Researcher: The site on this target, an SH3b domain-containing protein from Alphaproteobacteria, features a tyrosine just before the chain's closing proline. The binder is a nanobody, numbered sequentially.

The target sequence is: MQSLPLACLLATTVGIPFASAQQIVVPSNRTTEVETGCLVRGLDPNGDGFLALRSGPGTGYPQIGSLRNGDAAYIKAPPKERWLYVENGAINGRETTFRGWIYDAWCEFYP

The starting binder is: QVQLQESGGGLVQAGGSLRLSCAASGNPYDLGIMGWYRQAPGKEREFVAAITRNGGTAYADSVKGRFTISRDNAKNTVYLQMNSLKPEDTAVYYCASLFGNYWGQGTQVTVSS

Structure prediction before any mutation:
Amino acid sequence: MQSLPLACLLATTVGIPFASAQQIVVPSNRTTEVETGCLVRGLDPNGDGFLALRSGPGTGYPQIGSLRNGDAAYIKAPPKERWLYVENGAINGRETTFRGWIYDAWCEFYP
Amino acid sequence: QVQLQESGGGLVQAGGSLRLSCAASGNPYDLGIMGWYRQAPGKEREFVAAITRNGGTAYADSVKGRFTISRDNAKNTVYLQMNSLKPEDTAVYYCASLFGNYWGQGTQVTVSS
């Protein structure tokens, strides 16, 4: 357990707060000038539903984050088999930087 | 600069209804995705409902079927119709512009049992 009360308090036992070491698949057809996006909705399993943000286009890729109903993300490439590459958006109403892949089933597309 | 002002809050008995309004002013060229959020004392702010420019909607599971978000783009106003209110709906309700990072000051909704 905490072997270093001064330094170890923040150390390995807190786990990894983010998946920064995981490589994110960036599609070759990525664009920087897109106003189309996904407003997340319809997540309803047990009231704790979330949409996995993954490092690549598929359930075989690690989850690196999550979005919930009401969150939104910009879509930056054509879909790959219903997987959407997203960069940045709003989480809990705040503009937030992130990137990854989400499955489109819970998207209300906007504008 | 965009200013958001909520109104319509108040005290209501369980089972009752309220309609909140969020008026935008100060050159709101594009209100984009507008949303309602709420925060009860000692709790984290939580999502309630959102509406896109073209009328697409999203709701938190806890309010779906009871609350309805709508907008009137000509008036730059977003509404939240809250029906079948429960004591757990008690909170300060905030209007927000998702991508502009604009927030209103909030309106209190109190639902007594």

How do they meet?

Modeller: The binder's CDR loops cover the target's Tyr110, Leu39 and Ala90, while its framework meets the target's Asn92 and Gly93. All structures and effects here come from comparing computed interfaces, with nothing measured. Each round is judged against the parent, the best design so far.

Researcher: Take Ala50 to Val with Gly56 to Ser, both in the binder's CDR2. Worth it?

Modeller: Probably not; binding is predicted to fall sharply. Ala50 rests on the target's Leu39, and Gly56 grazes Leu39 and Glu108. The variant has no reliable pose. Crowding is plausible, but neither replacement can be singled out.

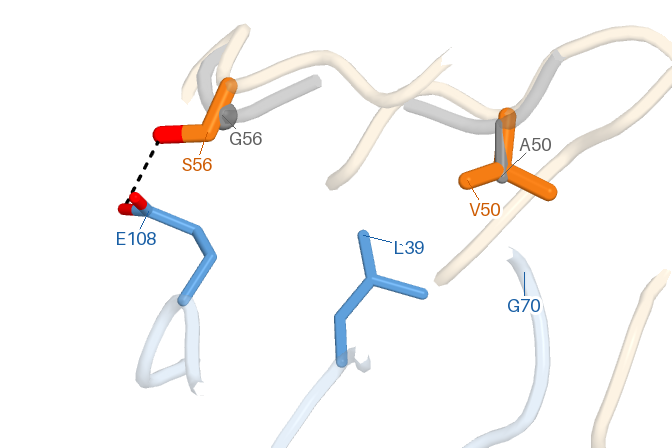
Ala50 to Val and Gly56 to Ser near the target's Leu39, Gly70 and Glu108, with old side chains gray, new ones orange and target residues blue. Here and below, any dashes link polar atoms that lie close in one sampled model; the discussion ignores those that don't recur across predictions.

Researcher: Say what Phe99 to Ala, in CDR3, does to the interaction.

Modeller: It is predicted to loosen it greatly. The ring lies against the target's Ala72, Tyr74, Gly89, Ala90 and Tyr110. A methyl group presumably cannot cover that surface, and no convincing complex emerges.

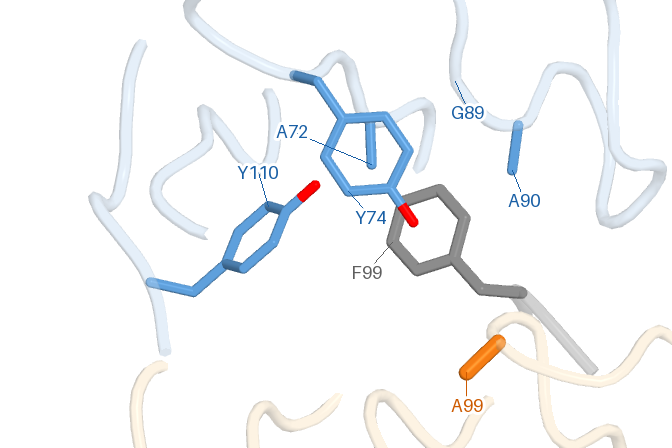
Phe99 to Ala, overlaid on the parent's pose, with the target's Ala72, Tyr74, Gly89, Ala90 and Tyr110.

Researcher: Could Ile33 to Met, in CDR1, weaken the interaction?

Modeller: Yes, severely, by prediction. Isoleucine sits against the target's Tyr110, whereas methionine leaves the docking uncertain. Both are hydrophobic, so the longer, more flexible shape may be the trouble.

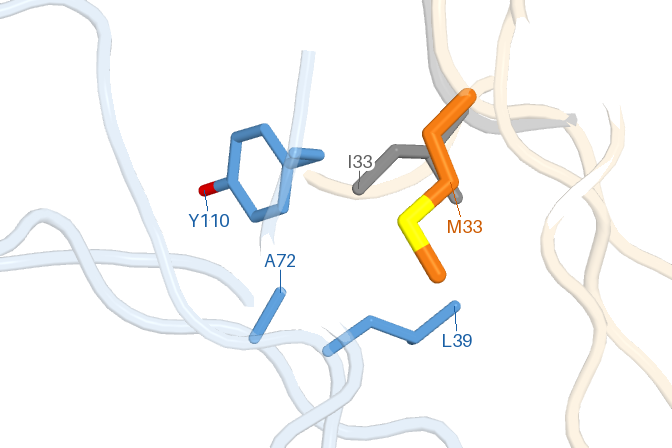
Ile33 to Met, overlaid on the parent's pose, with the target's Leu39, Ala72 and Tyr110.

Researcher: Characterise the effect of Thr52 to Ile, in CDR2.

Modeller: Very unfavourable in the prediction. Threonine nestles against the target's Leu39 and Tyr110, and with isoleucine the binder cannot be placed confidently. The added bulk or the missing hydroxyl could be responsible.

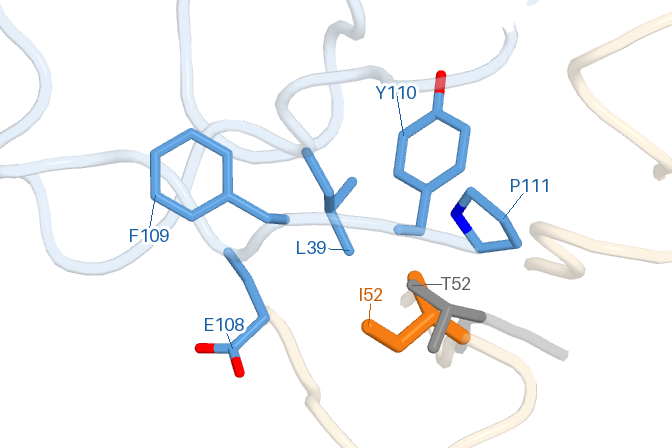
Thr52 to Ile beside the target's Leu39, Glu108, Phe109, Tyr110 and Pro111.

Researcher: Is Leu98 to Ile, in CDR3, worthwhile?

Modeller: Probably, yes; a gain in binding is predicted. Leucine leans on the target's Ala90, while isoleucine only brushes Gly70, Ala90, Gly93, Arg94 and Glu95. Those light contacts hardly explain it, though branching near the backbone might steady the loop. Ile98 joins the parent.

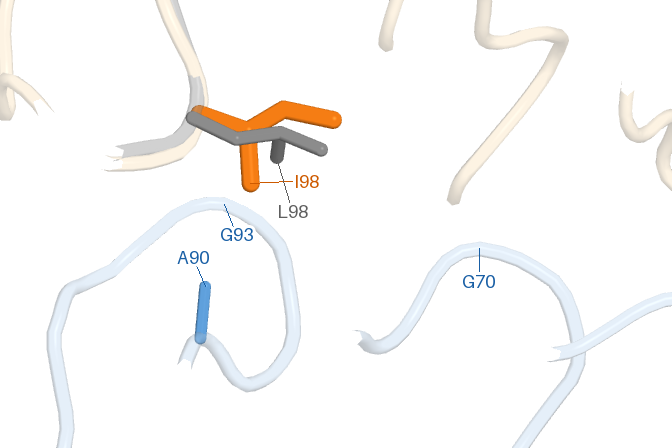
Leu98 to Ile near the target's Gly70, Ala90 and Gly93.

Researcher: What does Asn54 to Arg, in CDR2, do?

Modeller: It should tighten the interaction, as modelled. Asparagine lies against the target's Pro111 and hydrogen-bonds to its backbone; arginine keeps only the packing here. Its positive charge may suit the carboxylate ending the modelled target chain. Arg54 is carried forward.

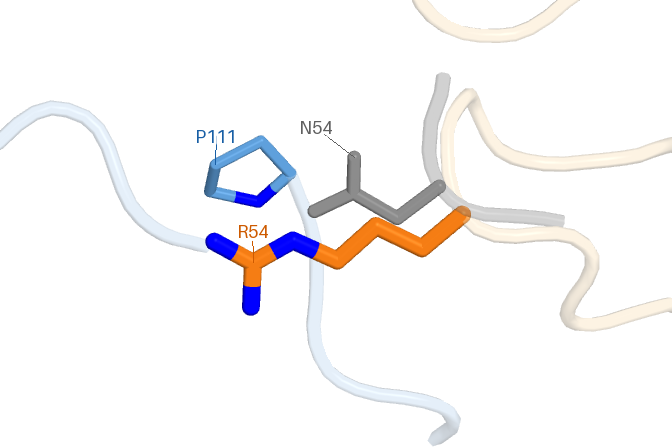
Asn54 to Arg beside the target's Pro111.

Researcher: Could Gly32 to Ile, in CDR1, cost binding?

Modeller: Yes, a large loss is expected. Glycine has no lasting contact, and isoleucine adds one with the target's Pro111. That evidently does not compensate, perhaps because the loop needs glycine's backbone freedom.

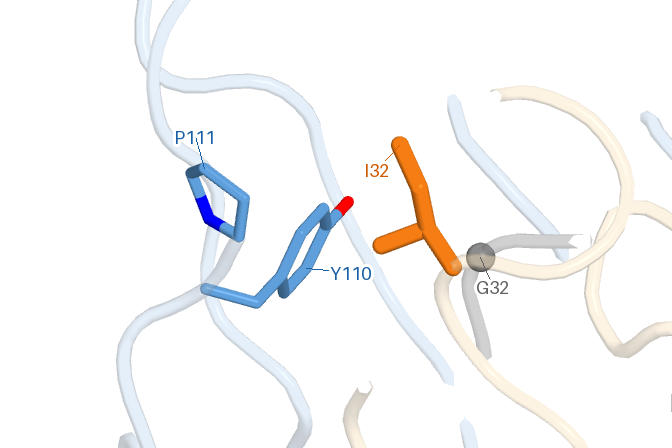
Gly32 to Ile near the target's Tyr110 and Pro111.

Researcher: How would you describe the effect of Arg54 to Leu?

Modeller: Strongly unfavourable; predicted binding suffers. Both side chains press on the target's Pro111, but leucine, unlike arginine or asparagine, cannot donate a side-chain hydrogen bond. Polarity seems to matter here.

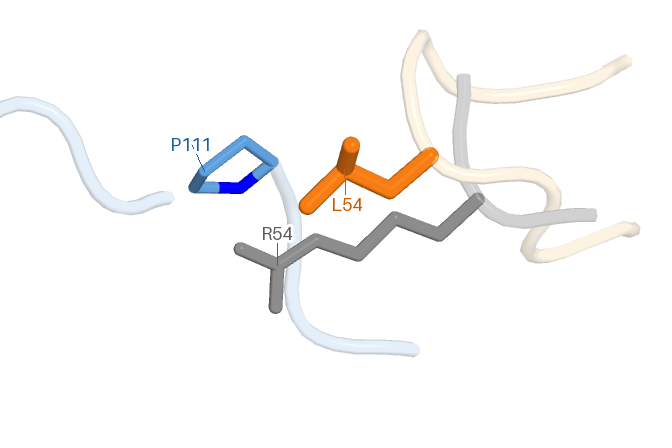
Arg54 to Leu beside the target's Pro111.

Researcher: Consider Ile33 to Val. Worth having?

Modeller: Probably not; computed binding falls. Valine still meets the target's Leu39 and Tyr110, and the binder's Phe47 even gains a backbone hydrogen bond to the target's Asn92. The contacts leave the loss unexplained.

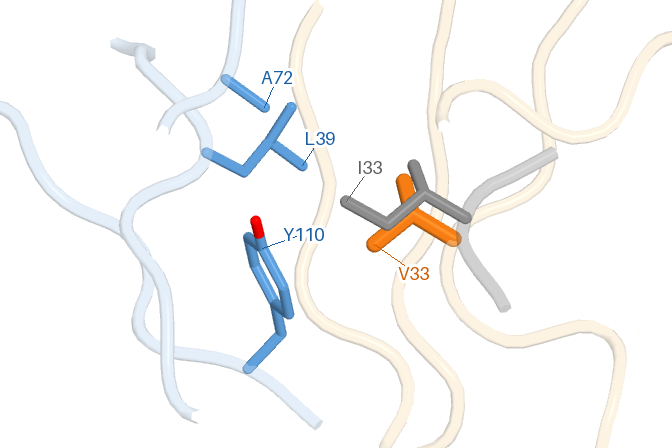
Ile33 to Val with the target's Leu39, Ala72 and Tyr110.

Researcher: Tell me what Gly55 to Glu with Tyr59 to Asp, both in CDR2, does.

Modeller: The pair is predicted to tighten the interaction. Position 55 makes no steady contact either way, position 59 skims the target's Asn69 before and after, and the binder's Phe99 stops packing against Tyr110. Nothing there accounts for the gain, and neither replacement can claim it alone. Both enter the parent.

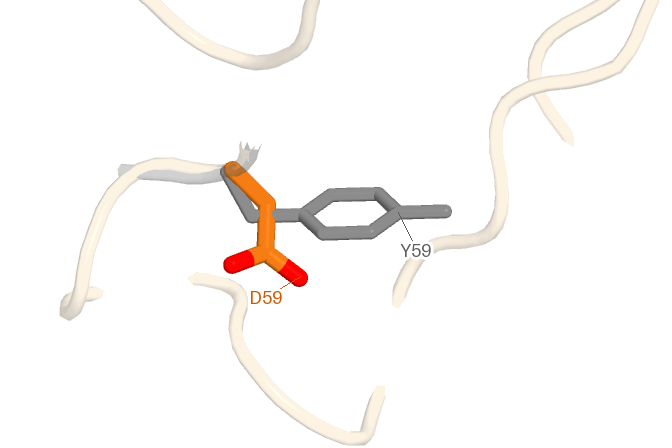
Tyr59 to Asp, with no target residue close enough to draw.

Researcher: Might Ile98 to Asn weaken things?

Modeller: Yes, drastically, in the model. In this parent, Ile98 shares a backbone hydrogen bond with the target's Arg94; asparagine holds no stable contact. The binder's Phe99 shifts from the target's Tyr74 and Gly89 toward Leu39, Ala72 and Tyr110, and the binder's Tyr37 loses its packing against Asn92. A hydrophobic residue at 98 probably keeps CDR3 in position.

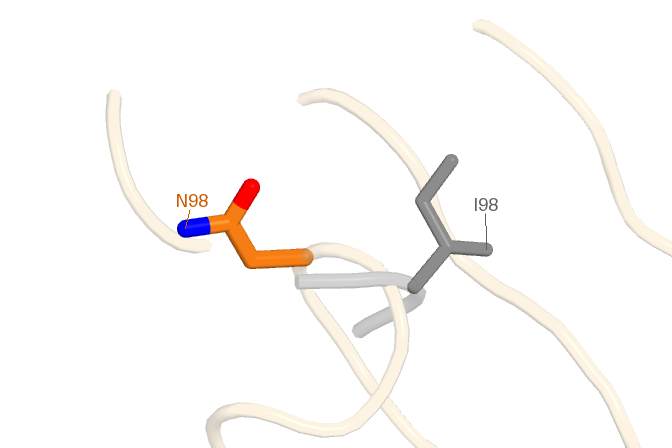
Ile98 to Asn, with the parent overlaid on the new pose and no target residue close enough to draw.

Researcher: Characterise Gly32 to Ile on the current parent.

Modeller: Unfavourable; modelled binding drops, though less steeply than before. Where glycine makes no firm contact, isoleucine grazes the target's Tyr110. The binder's Phe99 gains packing with Ala72 and Tyr110, but backbone hydrogen bonds vanish between Phe99 and the target's Glu95, and between the binder's Gly100 and the target's Gly93. Bulk here may displace CDR3.

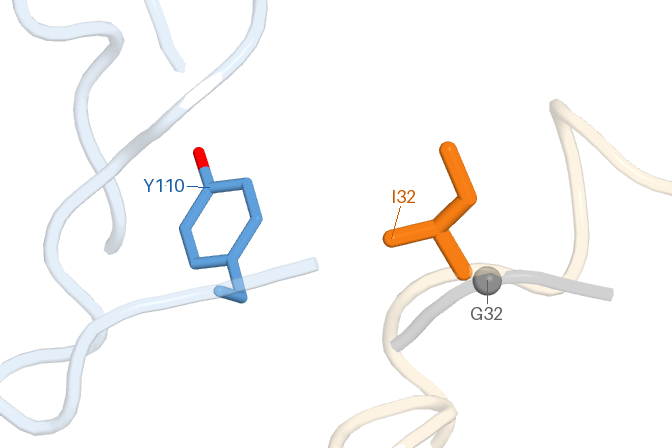
Gly32 to Ile near the target's Tyr110.

Researcher: And is Ile33 to Val worth it on this parent?

Modeller: Not for binding; little change is expected. Valine keeps the target's Tyr110 but lets go of Leu39. Given the earlier loss, tolerance for the shorter side chain seems to depend on the rest of the binder. Ile33 stays.

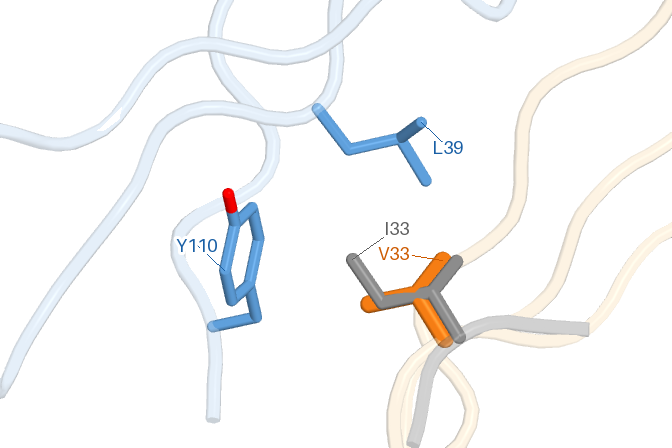
Ile33 to Val with the target's Leu39 and Tyr110.

Researcher: Say what Asn101 to Lys, in CDR3, does.

Modeller: The prediction is a much looser interaction. Neither residue holds on to the target, so any effect is probably indirect. The binder's Phe99 again picks up the target's Ala72 and Tyr110, which may signal a shifted loop.

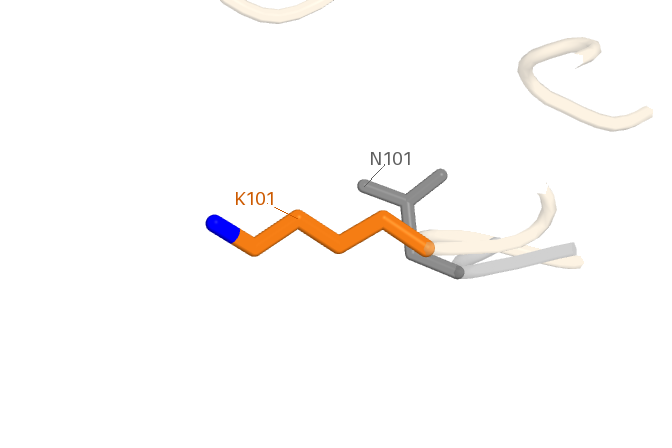
Asn101 to Lys, with no target residue close enough to draw.

Researcher: Could Ser97 to Asp, also in CDR3, weaken the interaction?

Modeller: Unlikely; it is predicted to strengthen it. Serine just reaches the target's Gly93, and aspartate has no persistent contact. However, the binder's Ile98 now settles on the target's Ala90, and Phe99 on Glu95, suggesting a better-seated loop. Asp97 is kept.

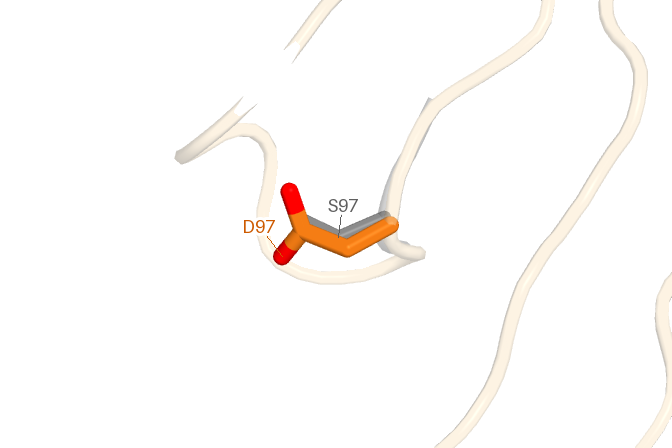
Ser97 to Asp, with no target residue close enough to draw.

Researcher: What is the effect of Arg54 to Trp?

Modeller: Unfavourable; computed binding declines. In this parent, arginine both rests on the target's Pro111 and hydrogen-bonds to its backbone. Tryptophan retains only the packing, which again suggests that a well-placed polar group counts for more than hydrophobic surface.

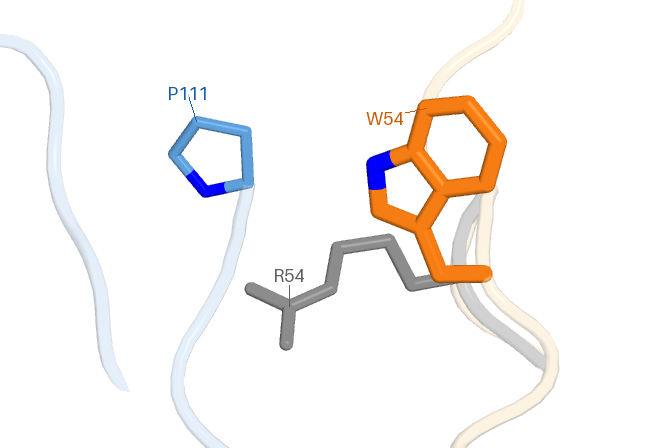
Arg54 to Trp beside the target's Pro111.

Researcher: Take Ile33 to Phe with Asn101 to Arg. Worth it?

Modeller: Probably not; a steep fall in binding is predicted. Ile33 lies on the target's Leu39 and Tyr110, and Asn101 lightly touches Glu95, but the variant finds no dependable pose. Either replacement could be responsible, since methionine at 33 and lysine at 101 each fare badly alone.

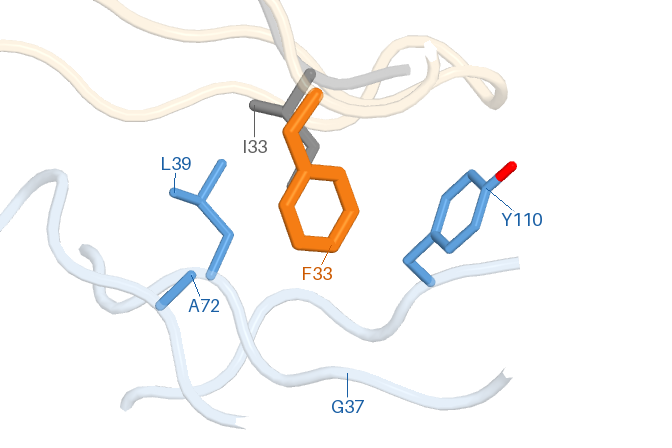
Ile33 to Phe with the target's Gly37, Leu39, Ala72 and Tyr110.

Researcher: Which design comes out best overall?

Modeller: The one combining Asn54 to Arg, Gly55 to Glu, Tyr59 to Asp, Ser97 to Asp and Leu98 to Ile. It is predicted to bind far better than the starting design, with a confidently modelled interface.

Its sequence is: QVQLQESGGGLVQAGGSLRLSCAASGNPYDLGIMGWYRQAPGKEREFVAAITRREGTADADSVKGRFTISRDNAKNTVYLQMNSLKPEDTAVYYCADIFGNYWGQGTQVTVSS

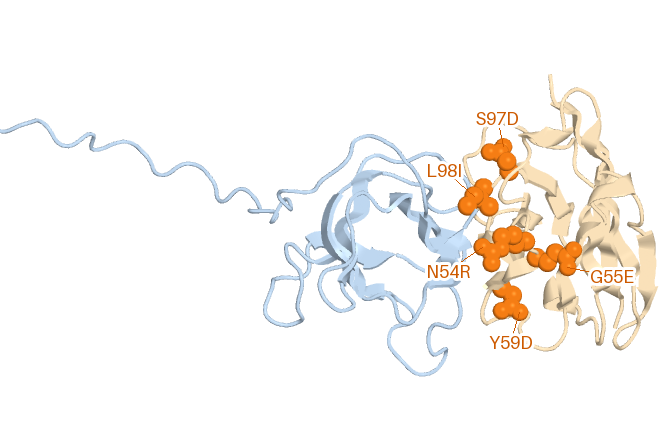
The whole final complex, with the target pale blue, the binder pale orange and side chains that differ from the start as orange spheres.

Researcher: So what does this target want from a binder?

Modeller: The predictions favour compact side chains over the target's Leu39 and Tyr110, supplied by the binder's Ile33, Ala50 and Thr52. At the target's Pro111, they favour a polar donor at position 54, with arginine the best tried.

In CDR3 they favour hydrophobic Ile98 against the target's Ala90 and aromatic Phe99 across Tyr74, Gly89, Ala90 and Glu95, with Asp97 alongside. The backbone of Phe99 and Gly100 hydrogen-bonds to the target's Glu95 and Gly93. The binder's framework residues Tyr37, Arg45, Phe47 and Trp103 hold the target's Asn92 and Gly93, while Asp59 and Asp61 hydrogen-bond to its Asn69. Of these framework residues only position 59's neighbours in CDR2 and 59 itself have been varied nearby, so their individual importance is untested. Glu55 and Asp59 are favoured only as a pair.

The predictions argue against bulk at binder position 32, larger side chains at 33 or 52, leucine or tryptophan at 54, asparagine at 98, losing the ring at 99 and lysine at 101.